# Fitting a minibinder to a pentapeptide repeat protein

The binder covers a stretch of loops on a pentapeptide repeat-containing protein from Aurantimonadaceae. Along this surface, phenylalanines and other hydrophobic residues are interspersed with acidic side chains and an arginine.

Target sequence: MNFNVRPLAEARPPHEFDFEGAVLRTLDFTGINFTSANLKRTDARKTIFARVNFRNADLTGADLRGADLTGARNLTIEQLQSAVIDETTRLPDYIDRSKLTLAAAG

Starting binder, 76 residues: MKYSLKVKTKKDSEGNESIHVYITDKKGKQYRYWFDKNGLYKDPDIPKEIDDLAKSKGLKDDAKWLKILTEVIAEL

The binder's first strand forms backbone hydrogen bonds with target Asp18, while its second helix lies against target Phe17, Phe19, Leu27, Phe29 and Ile32. All structures and effects on binding come from a computer model's judgment of the interface, not from measurement.

Every mutation is in the binder. Each trial modifies the current lead, the best design so far, and is compared with it.

## Trial 1: Tyr31 to Trp, Glu49 to Asp, Ala63 to Pro

What do a larger ring, a shorter acid and a loop proline do together?

Result: Predicted affinity is much higher, and all three mutations are carried forward. Positions 31 (third strand) and 49 (first helix) have no steady target contact before or after. Pro63 keeps alanine's backbone hydrogen bond to target Asp28, and binder Thr70 gains contact with target Phe19. Proline may stiffen the loop, but the credit cannot be divided.

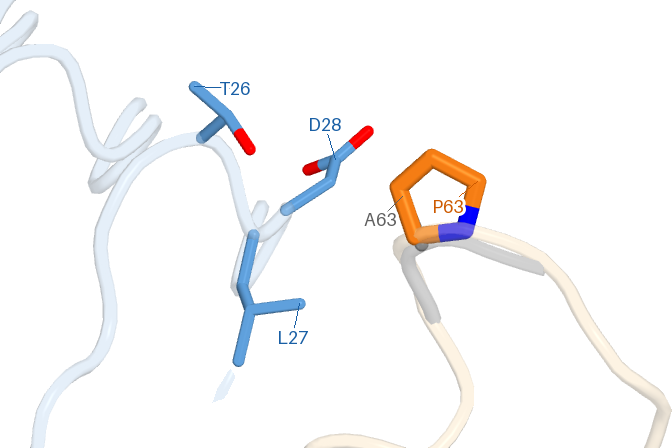
Ala63 to Pro near target Thr26, Leu27 and Asp28, with the old side chain gray, the new one orange and target residues blue. Dashes in these pictures mark polar contacts in a single prediction; the text follows the consensus of the predictions, so the two can differ.

## Trial 2: Glu14 to Lys

Does reversing a loop charge matter?

Result: The predicted effect is strongly negative. Neither side chain touches the target steadily, so the contacts do not explain the loss.

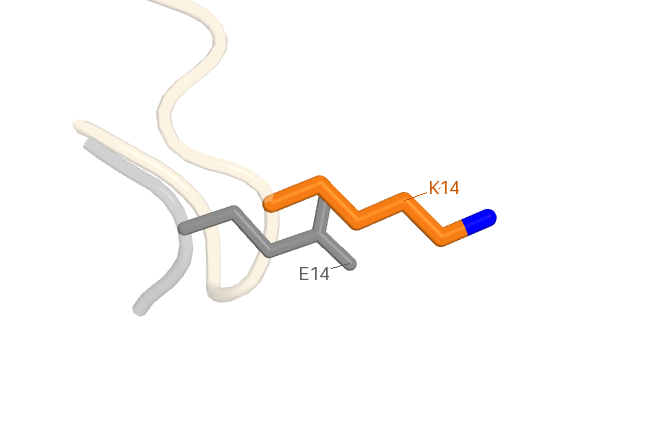
Glu14 to Lys, with no target residue close enough to draw.

## Trial 3: Lys6 to Tyr, Lys64 to Gln, Leu66 to Asn

What follows from neutralizing two lysines and making a leucine polar?

Result: This is predicted to weaken binding greatly, leaving no reliable placement on the target. In the lead, Lys6 forms a salt bridge with target Asp18, Lys64 touches target Asp28, and Leu66 nestles against target Phe19, Leu27 and Phe29. Lost charge attraction and an amide among hydrophobic groups could both contribute.

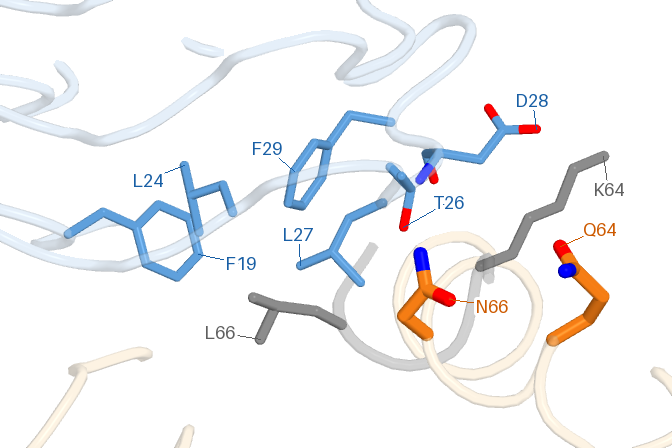
Leu66 to Asn and Lys64 to Gln near target Phe19, Leu27, Asp28 and Phe29.

## Trial 4: Glu17 to Arg, Lys64 to Arg, Leu66 to Ile

How do two arginines and a leucine isomer fare?

Result: They are predicted to be very harmful, and the binder shifts. Glu17, on the second strand, pairs with target Arg25, whereas Arg17 puts like charges together. Arg64 loses target Asp28, Ile66 loses target Leu27, and binder Thr70 loses target Phe19. Repulsion is a plausible cause, though it is not tested alone.

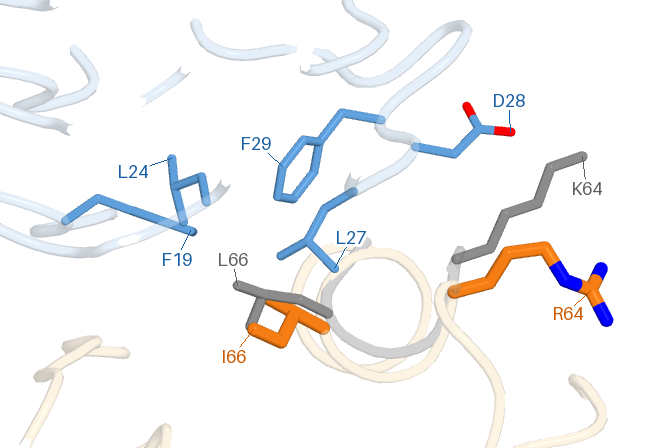
Leu66 to Ile and Lys64 to Arg near target Phe19, Leu27, Asp28 and Phe29.

## Trial 5: Thr70 to Ile

What does a more hydrophobic side chain do in the second helix?

Result: It is predicted to diminish binding sharply. Isoleucine retains threonine's contacts with target Phe17, Phe19 and Ile32 and adds Phe29 and Phe34, while binder Lys67 gains target Asp28. The extra bulk may strain the fit, but the contacts alone do not account for the drop.

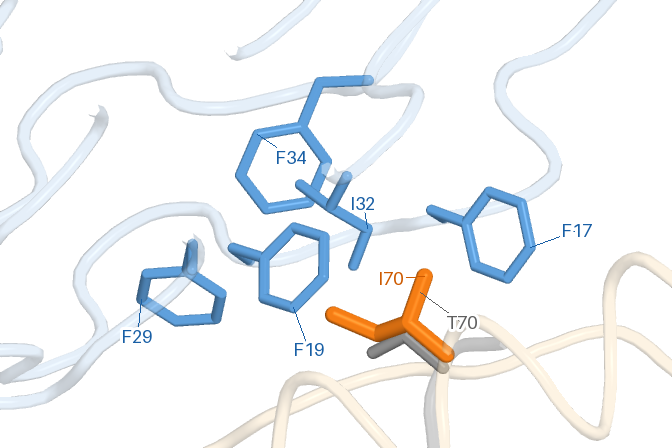
Thr70 to Ile among target Phe17, Phe19, Phe29, Ile32 and Phe34.

## Trial 6: Glu17 to Asp, Lys67 to Leu, Glu71 to Asp

What happens when two acids shorten and a lysine loses its charge?

Result: Predicted affinity is far lower, and the binder's position becomes uncertain. The lead's Lys67 lies along target Phe29 and Ile32 and hydrogen-bonds to the backbone of target Thr30, which a leucine side chain cannot do. The aspartates may also fall short of the glutamates' partners, target Arg25 and Ile32.

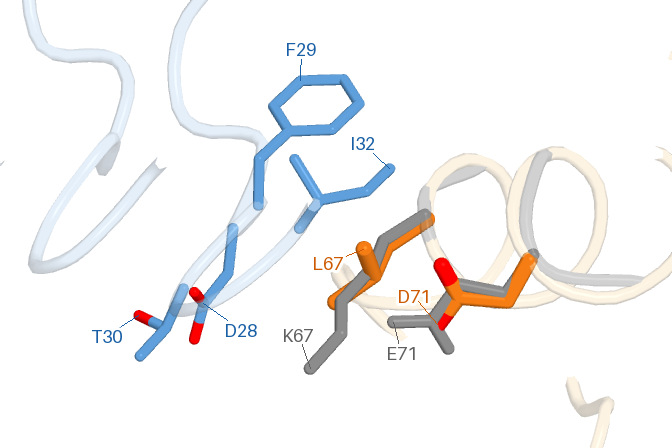
Lys67 to Leu and Glu71 to Asp, drawn on the lead's pose near target Phe29, Thr30 and Ile32.

## Trial 7: Val7 to Phe

How does an aromatic ring suit the first strand?

Result: The mutation is predicted to be very harmful, and no convincing complex emerges. Val7 rests against target Phe19 and Ala22 while its backbone bonds to target Asp18. A ring probably needs more room than this close pairing allows.

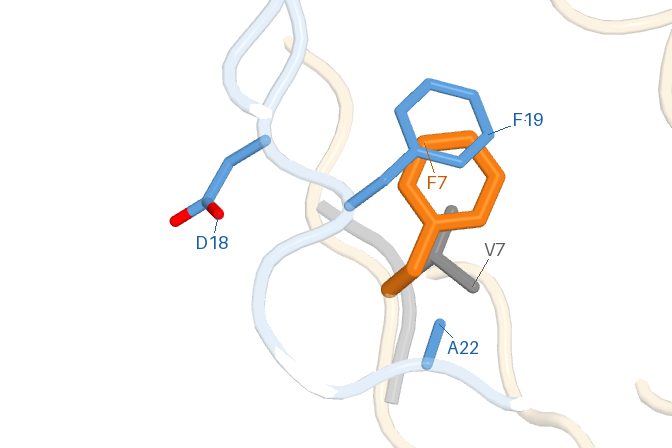
Val7 to Phe, drawn on the lead's pose beside target Asp18, Phe19 and Ala22.

## Trial 8: Glu17 to Ala, Leu66 to His, Lys67 to Glu

What comes of moving an acid from strand to helix, next to a new histidine?

Result: The predicted effect is heavily negative, with the docking left unresolved. Alanine cannot pair with target Arg25, histidine brings polarity to leucine's hydrophobic site, and glutamate lacks lysine's donor for the target Thr30 backbone. Any of these could matter.

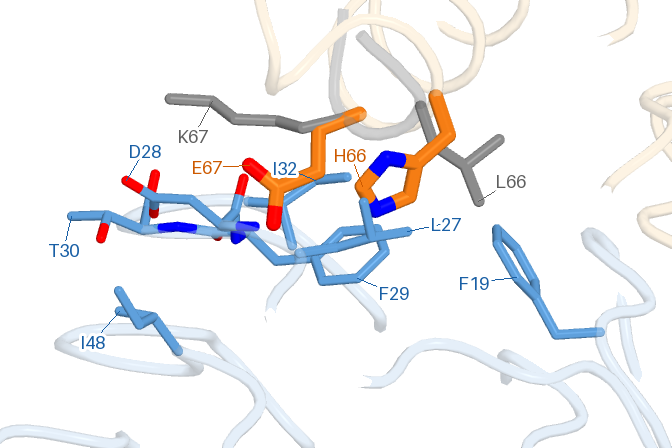
Leu66 to His and Lys67 to Glu, drawn on the lead's pose near target Phe19, Leu27, Phe29 and Thr30.

## Trial 9: Pro63 to Ser

Can serine stand in for the loop proline?

Result: Predicted affinity falls a long way. The backbone hydrogen bond to target Asp28 survives, so proline's advantage may lie in restraining the loop just before the second helix.

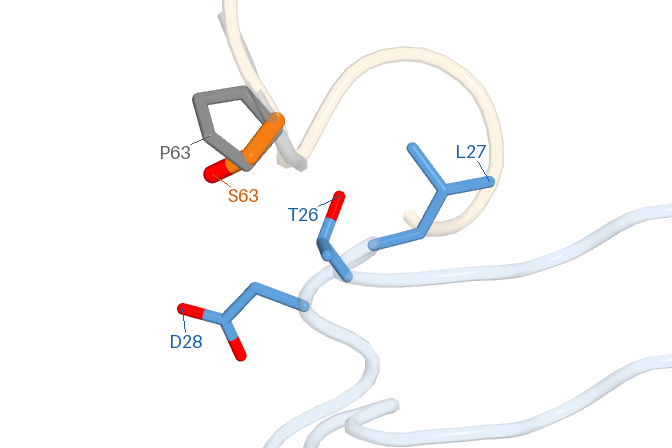
Pro63 to Ser beside target Thr26, Leu27 and Asp28.

## Trial 10: Glu71 to Asn

What does a short, neutral amide do in the second helix?

Result: It is predicted to weaken binding markedly, and the model cannot place the binder with confidence. Glu71 leans on target Ile32. Asparagine has less reach, no charge and a weaker preference for helices, any of which might be responsible.

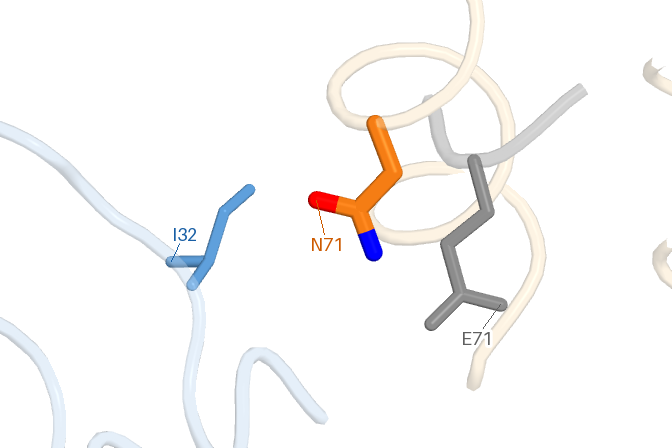
Glu71 to Asn beside target Ile32.

## Trial 11: Val7 to Tyr, Glu17 to Trp, Pro63 to Leu

How do three bulkier side chains fare?

Result: They are predicted to diminish binding severely, with no dependable pose. Tyrosine may crowd target Phe19 and Ala22, as suspected for phenylalanine. Tryptophan cannot form the salt bridge to target Arg25, and leucine gives up proline's rigidity.

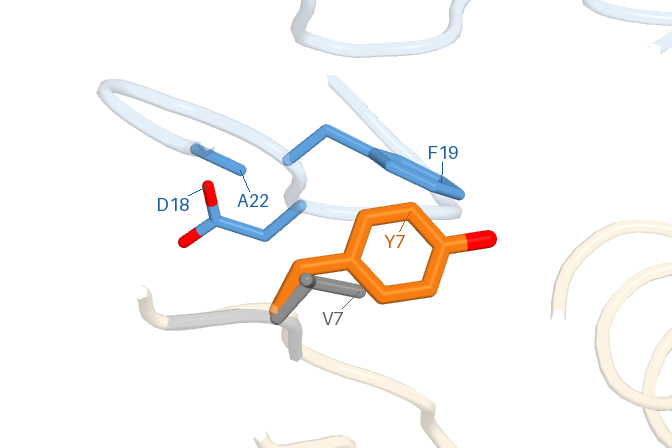
Val7 to Tyr, drawn on the lead's pose beside target Asp18, Phe19 and Ala22.

## Trial 12: Met1 to Leu, Val7 to Thr, Ile73 to Ala

What is the effect of reshaping three hydrophobic positions?

Result: Predicted affinity is much lower, and the arrangement of the complex is unclear. In the lead, Met1 and Ile73 both touch target Phe17, so alanine probably leaves that ring less covered. Threonine matches valine's size but brings a hydroxyl toward target Phe19. Their separate effects are unknown.

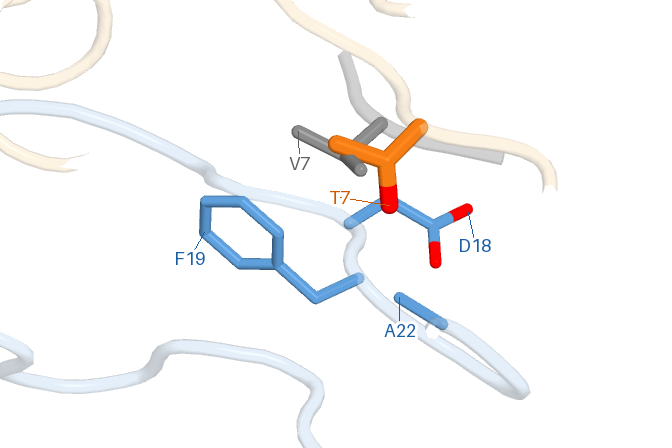
Val7 to Thr beside target Asp18, Phe19 and Ala22.

## Trial 13: Glu17 to Leu, Ile19 to Leu, Pro63 to Ala

What if two strand positions become leucine and the loop regains its alanine?

Result: The combination is predicted to be highly harmful and gives no trustworthy placement. Binder Ile19 only grazes target Val23 and Leu27. Losing the charge opposite target Arg25 or loosening the loop may matter more, though neither is isolated here.

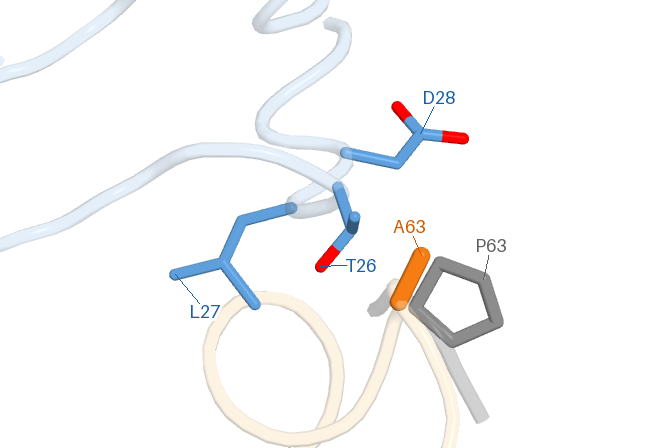
Pro63 to Ala beside target Thr26, Leu27 and Asp28.

## Trial 14: Leu5 to Phe, Glu17 to Gln, Pro63 to Phe

What do two phenylalanines and a neutralized acid bring?

Result: The predicted effect is strongly negative, and the binding position is in doubt. Leu5 fits against target Phe17 and Phe19 and bonds through its backbone to target Asp18, a pairing that a ring might disturb. The acid facing target Arg25 and the proline are also gone.

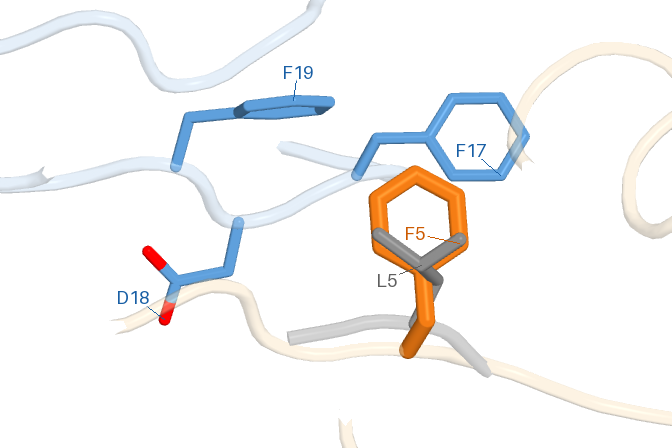
Leu5 to Phe, drawn on the lead's pose beside target Phe17, Asp18 and Phe19.

## Trial 15: Leu5 to Phe, Val7 to Phe, Thr70 to Glu

How does an aromatic first strand combine with another helix acid?

Result: This is predicted to weaken binding drastically, with no credible docking. Phe7 is already costly alone, and Glu70 would put a charge where threonine meets target Phe17, Phe19 and Ile32. The contribution of Phe5 cannot be separated.

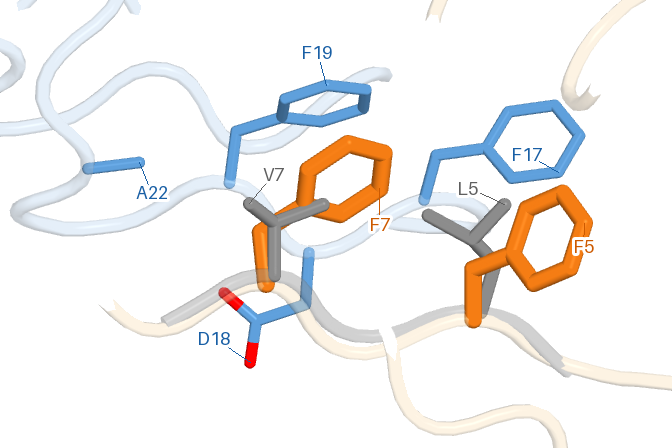
Val7 to Phe and Leu5 to Phe, drawn on the lead's pose near target Phe17, Phe19 and Ala22.

## Trial 16: Leu5 to Met, Val7 to His, Glu17 to Val

What happens with methionine, histidine and valine in the first two strands?

Result: Predicted affinity drops steeply, and the model settles on no clear pose. Methionine stays hydrophobic beside target Phe17, but histidine is larger and more polar than the valine facing target Phe19. Val17 offers no charge to target Arg25. The cost may be shared.

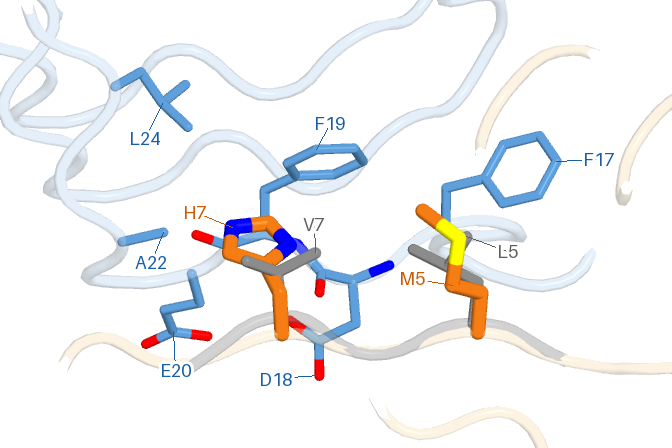
Val7 to His and Leu5 to Met, drawn on the lead's pose near target Phe17, Phe19 and Ala22.

## Trial 17: Tyr41 to His

Does a smaller ring in the fourth strand make a difference?

Result: It is predicted to boost binding, and His41 joins the current lead. Neither residue has a steady target contact. An effect on the binder's own fold is possible, but the contacts offer no explanation.

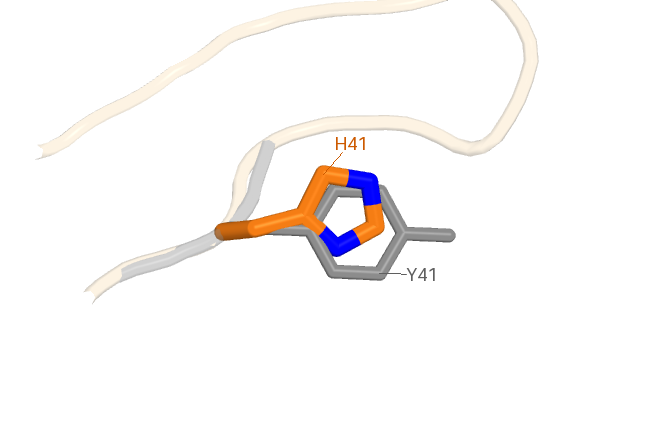
Tyr41 to His, with no target residue close enough to draw.

## Trial 18: Met1 to Arg, Pro63 to Ala, Ala74 to Asn

What do polar residues near both ends do alongside the original loop alanine?

Result: They are predicted to be very harmful, leaving the binder without a well-defined position. In the lead, Met1 touches target Glu16 and Phe17, and Ala74 also meets that ring. Arginine could attract the glutamate, but polar groups probably suit the ring poorly. Removing proline may add to the loss.

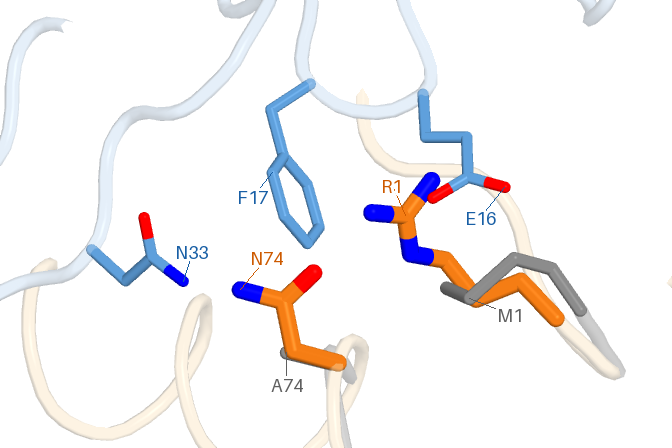
Met1 to Arg and Ala74 to Asn, drawn on the lead's pose near target Glu16, Phe17 and Asn33.

## Trial 19: Ser4 to His, Lys6 to His, Val7 to Lys

How do two histidines and a lysine suit the first strand?

Result: Predicted affinity is far lower, with no reliable model of the complex. Ser4 only brushes target Glu16, while Lys6 lies against target Asp18. Lys7 would bring a long, charged side chain to target Phe19 and Ala22, a likely but unisolated cause.

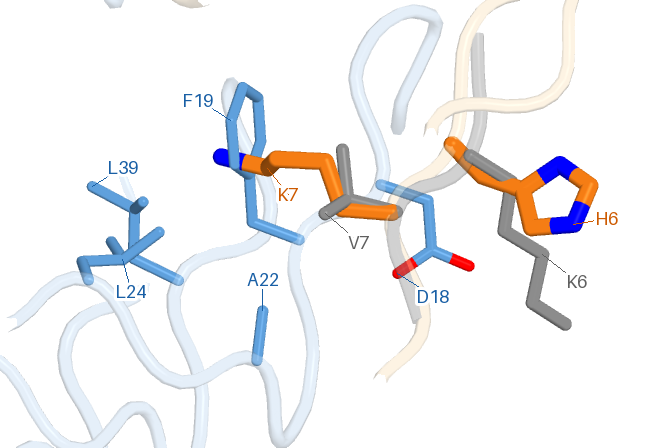
Val7 to Lys and Lys6 to His, drawn on the lead's pose near target Asp18, Phe19 and Ala22.

## The resulting design

The best design comes from trial 17 and carries Tyr31 to Trp, Tyr41 to His, Glu49 to Asp and Ala63 to Pro. Its interface is modelled with confidence, and its predicted affinity is much higher than that of the start.

Final sequence: MKYSLKVKTKKDSEGNESIHVYITDKKGKQWRYWFDKNGLHKDPDIPKDIDDLAKSKGLKDDPKWLKILTEVIAEL

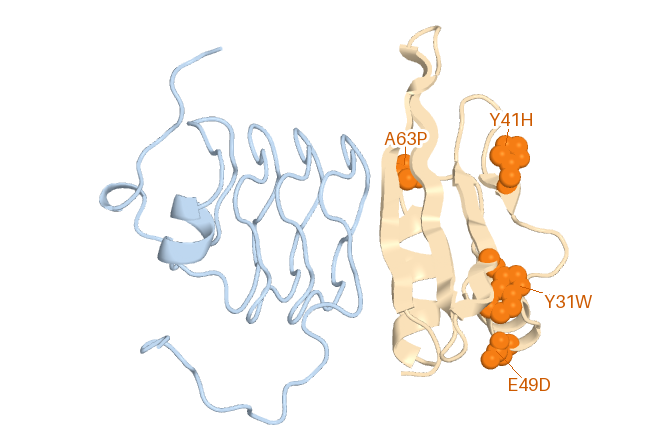
The final complex, with the target pale blue, the binder pale orange and side chains that differ from the start as orange spheres.

## What this target wants

The predictions favor a strand whose backbone pairs with target Glu16 and Asp18, with nonpolar binder Leu5 and compact Val7 covering target Phe17, Phe19 and Ala22. Binder Thr9 hydrogen-bonds to the backbone of target Val23.

In the binder's second helix, they favor Leu66 against target Phe19, Leu27 and Phe29, a small Thr70 and a long Glu71 at target Ile32, and Lys67 reaching the target Thr30 backbone. Proline is the preferred entry to this helix. Nonpolar binder Met1, Ile73 and Ala74 surround target Phe17, while binder Glu17 faces target Arg25, and Lys6 and Lys64 lie by the target's aspartates.

Single mutations argue against Phe7, Lys14, Ser63, Ile70 and Asn71 in the binder. Grouped mutations suggest, less firmly, avoiding polar groups at the hydrophobic positions and keeping the glutamate opposite target Arg25. Extra contacts do not guarantee better predicted binding, and positions that never steadily touch the target can move it either way.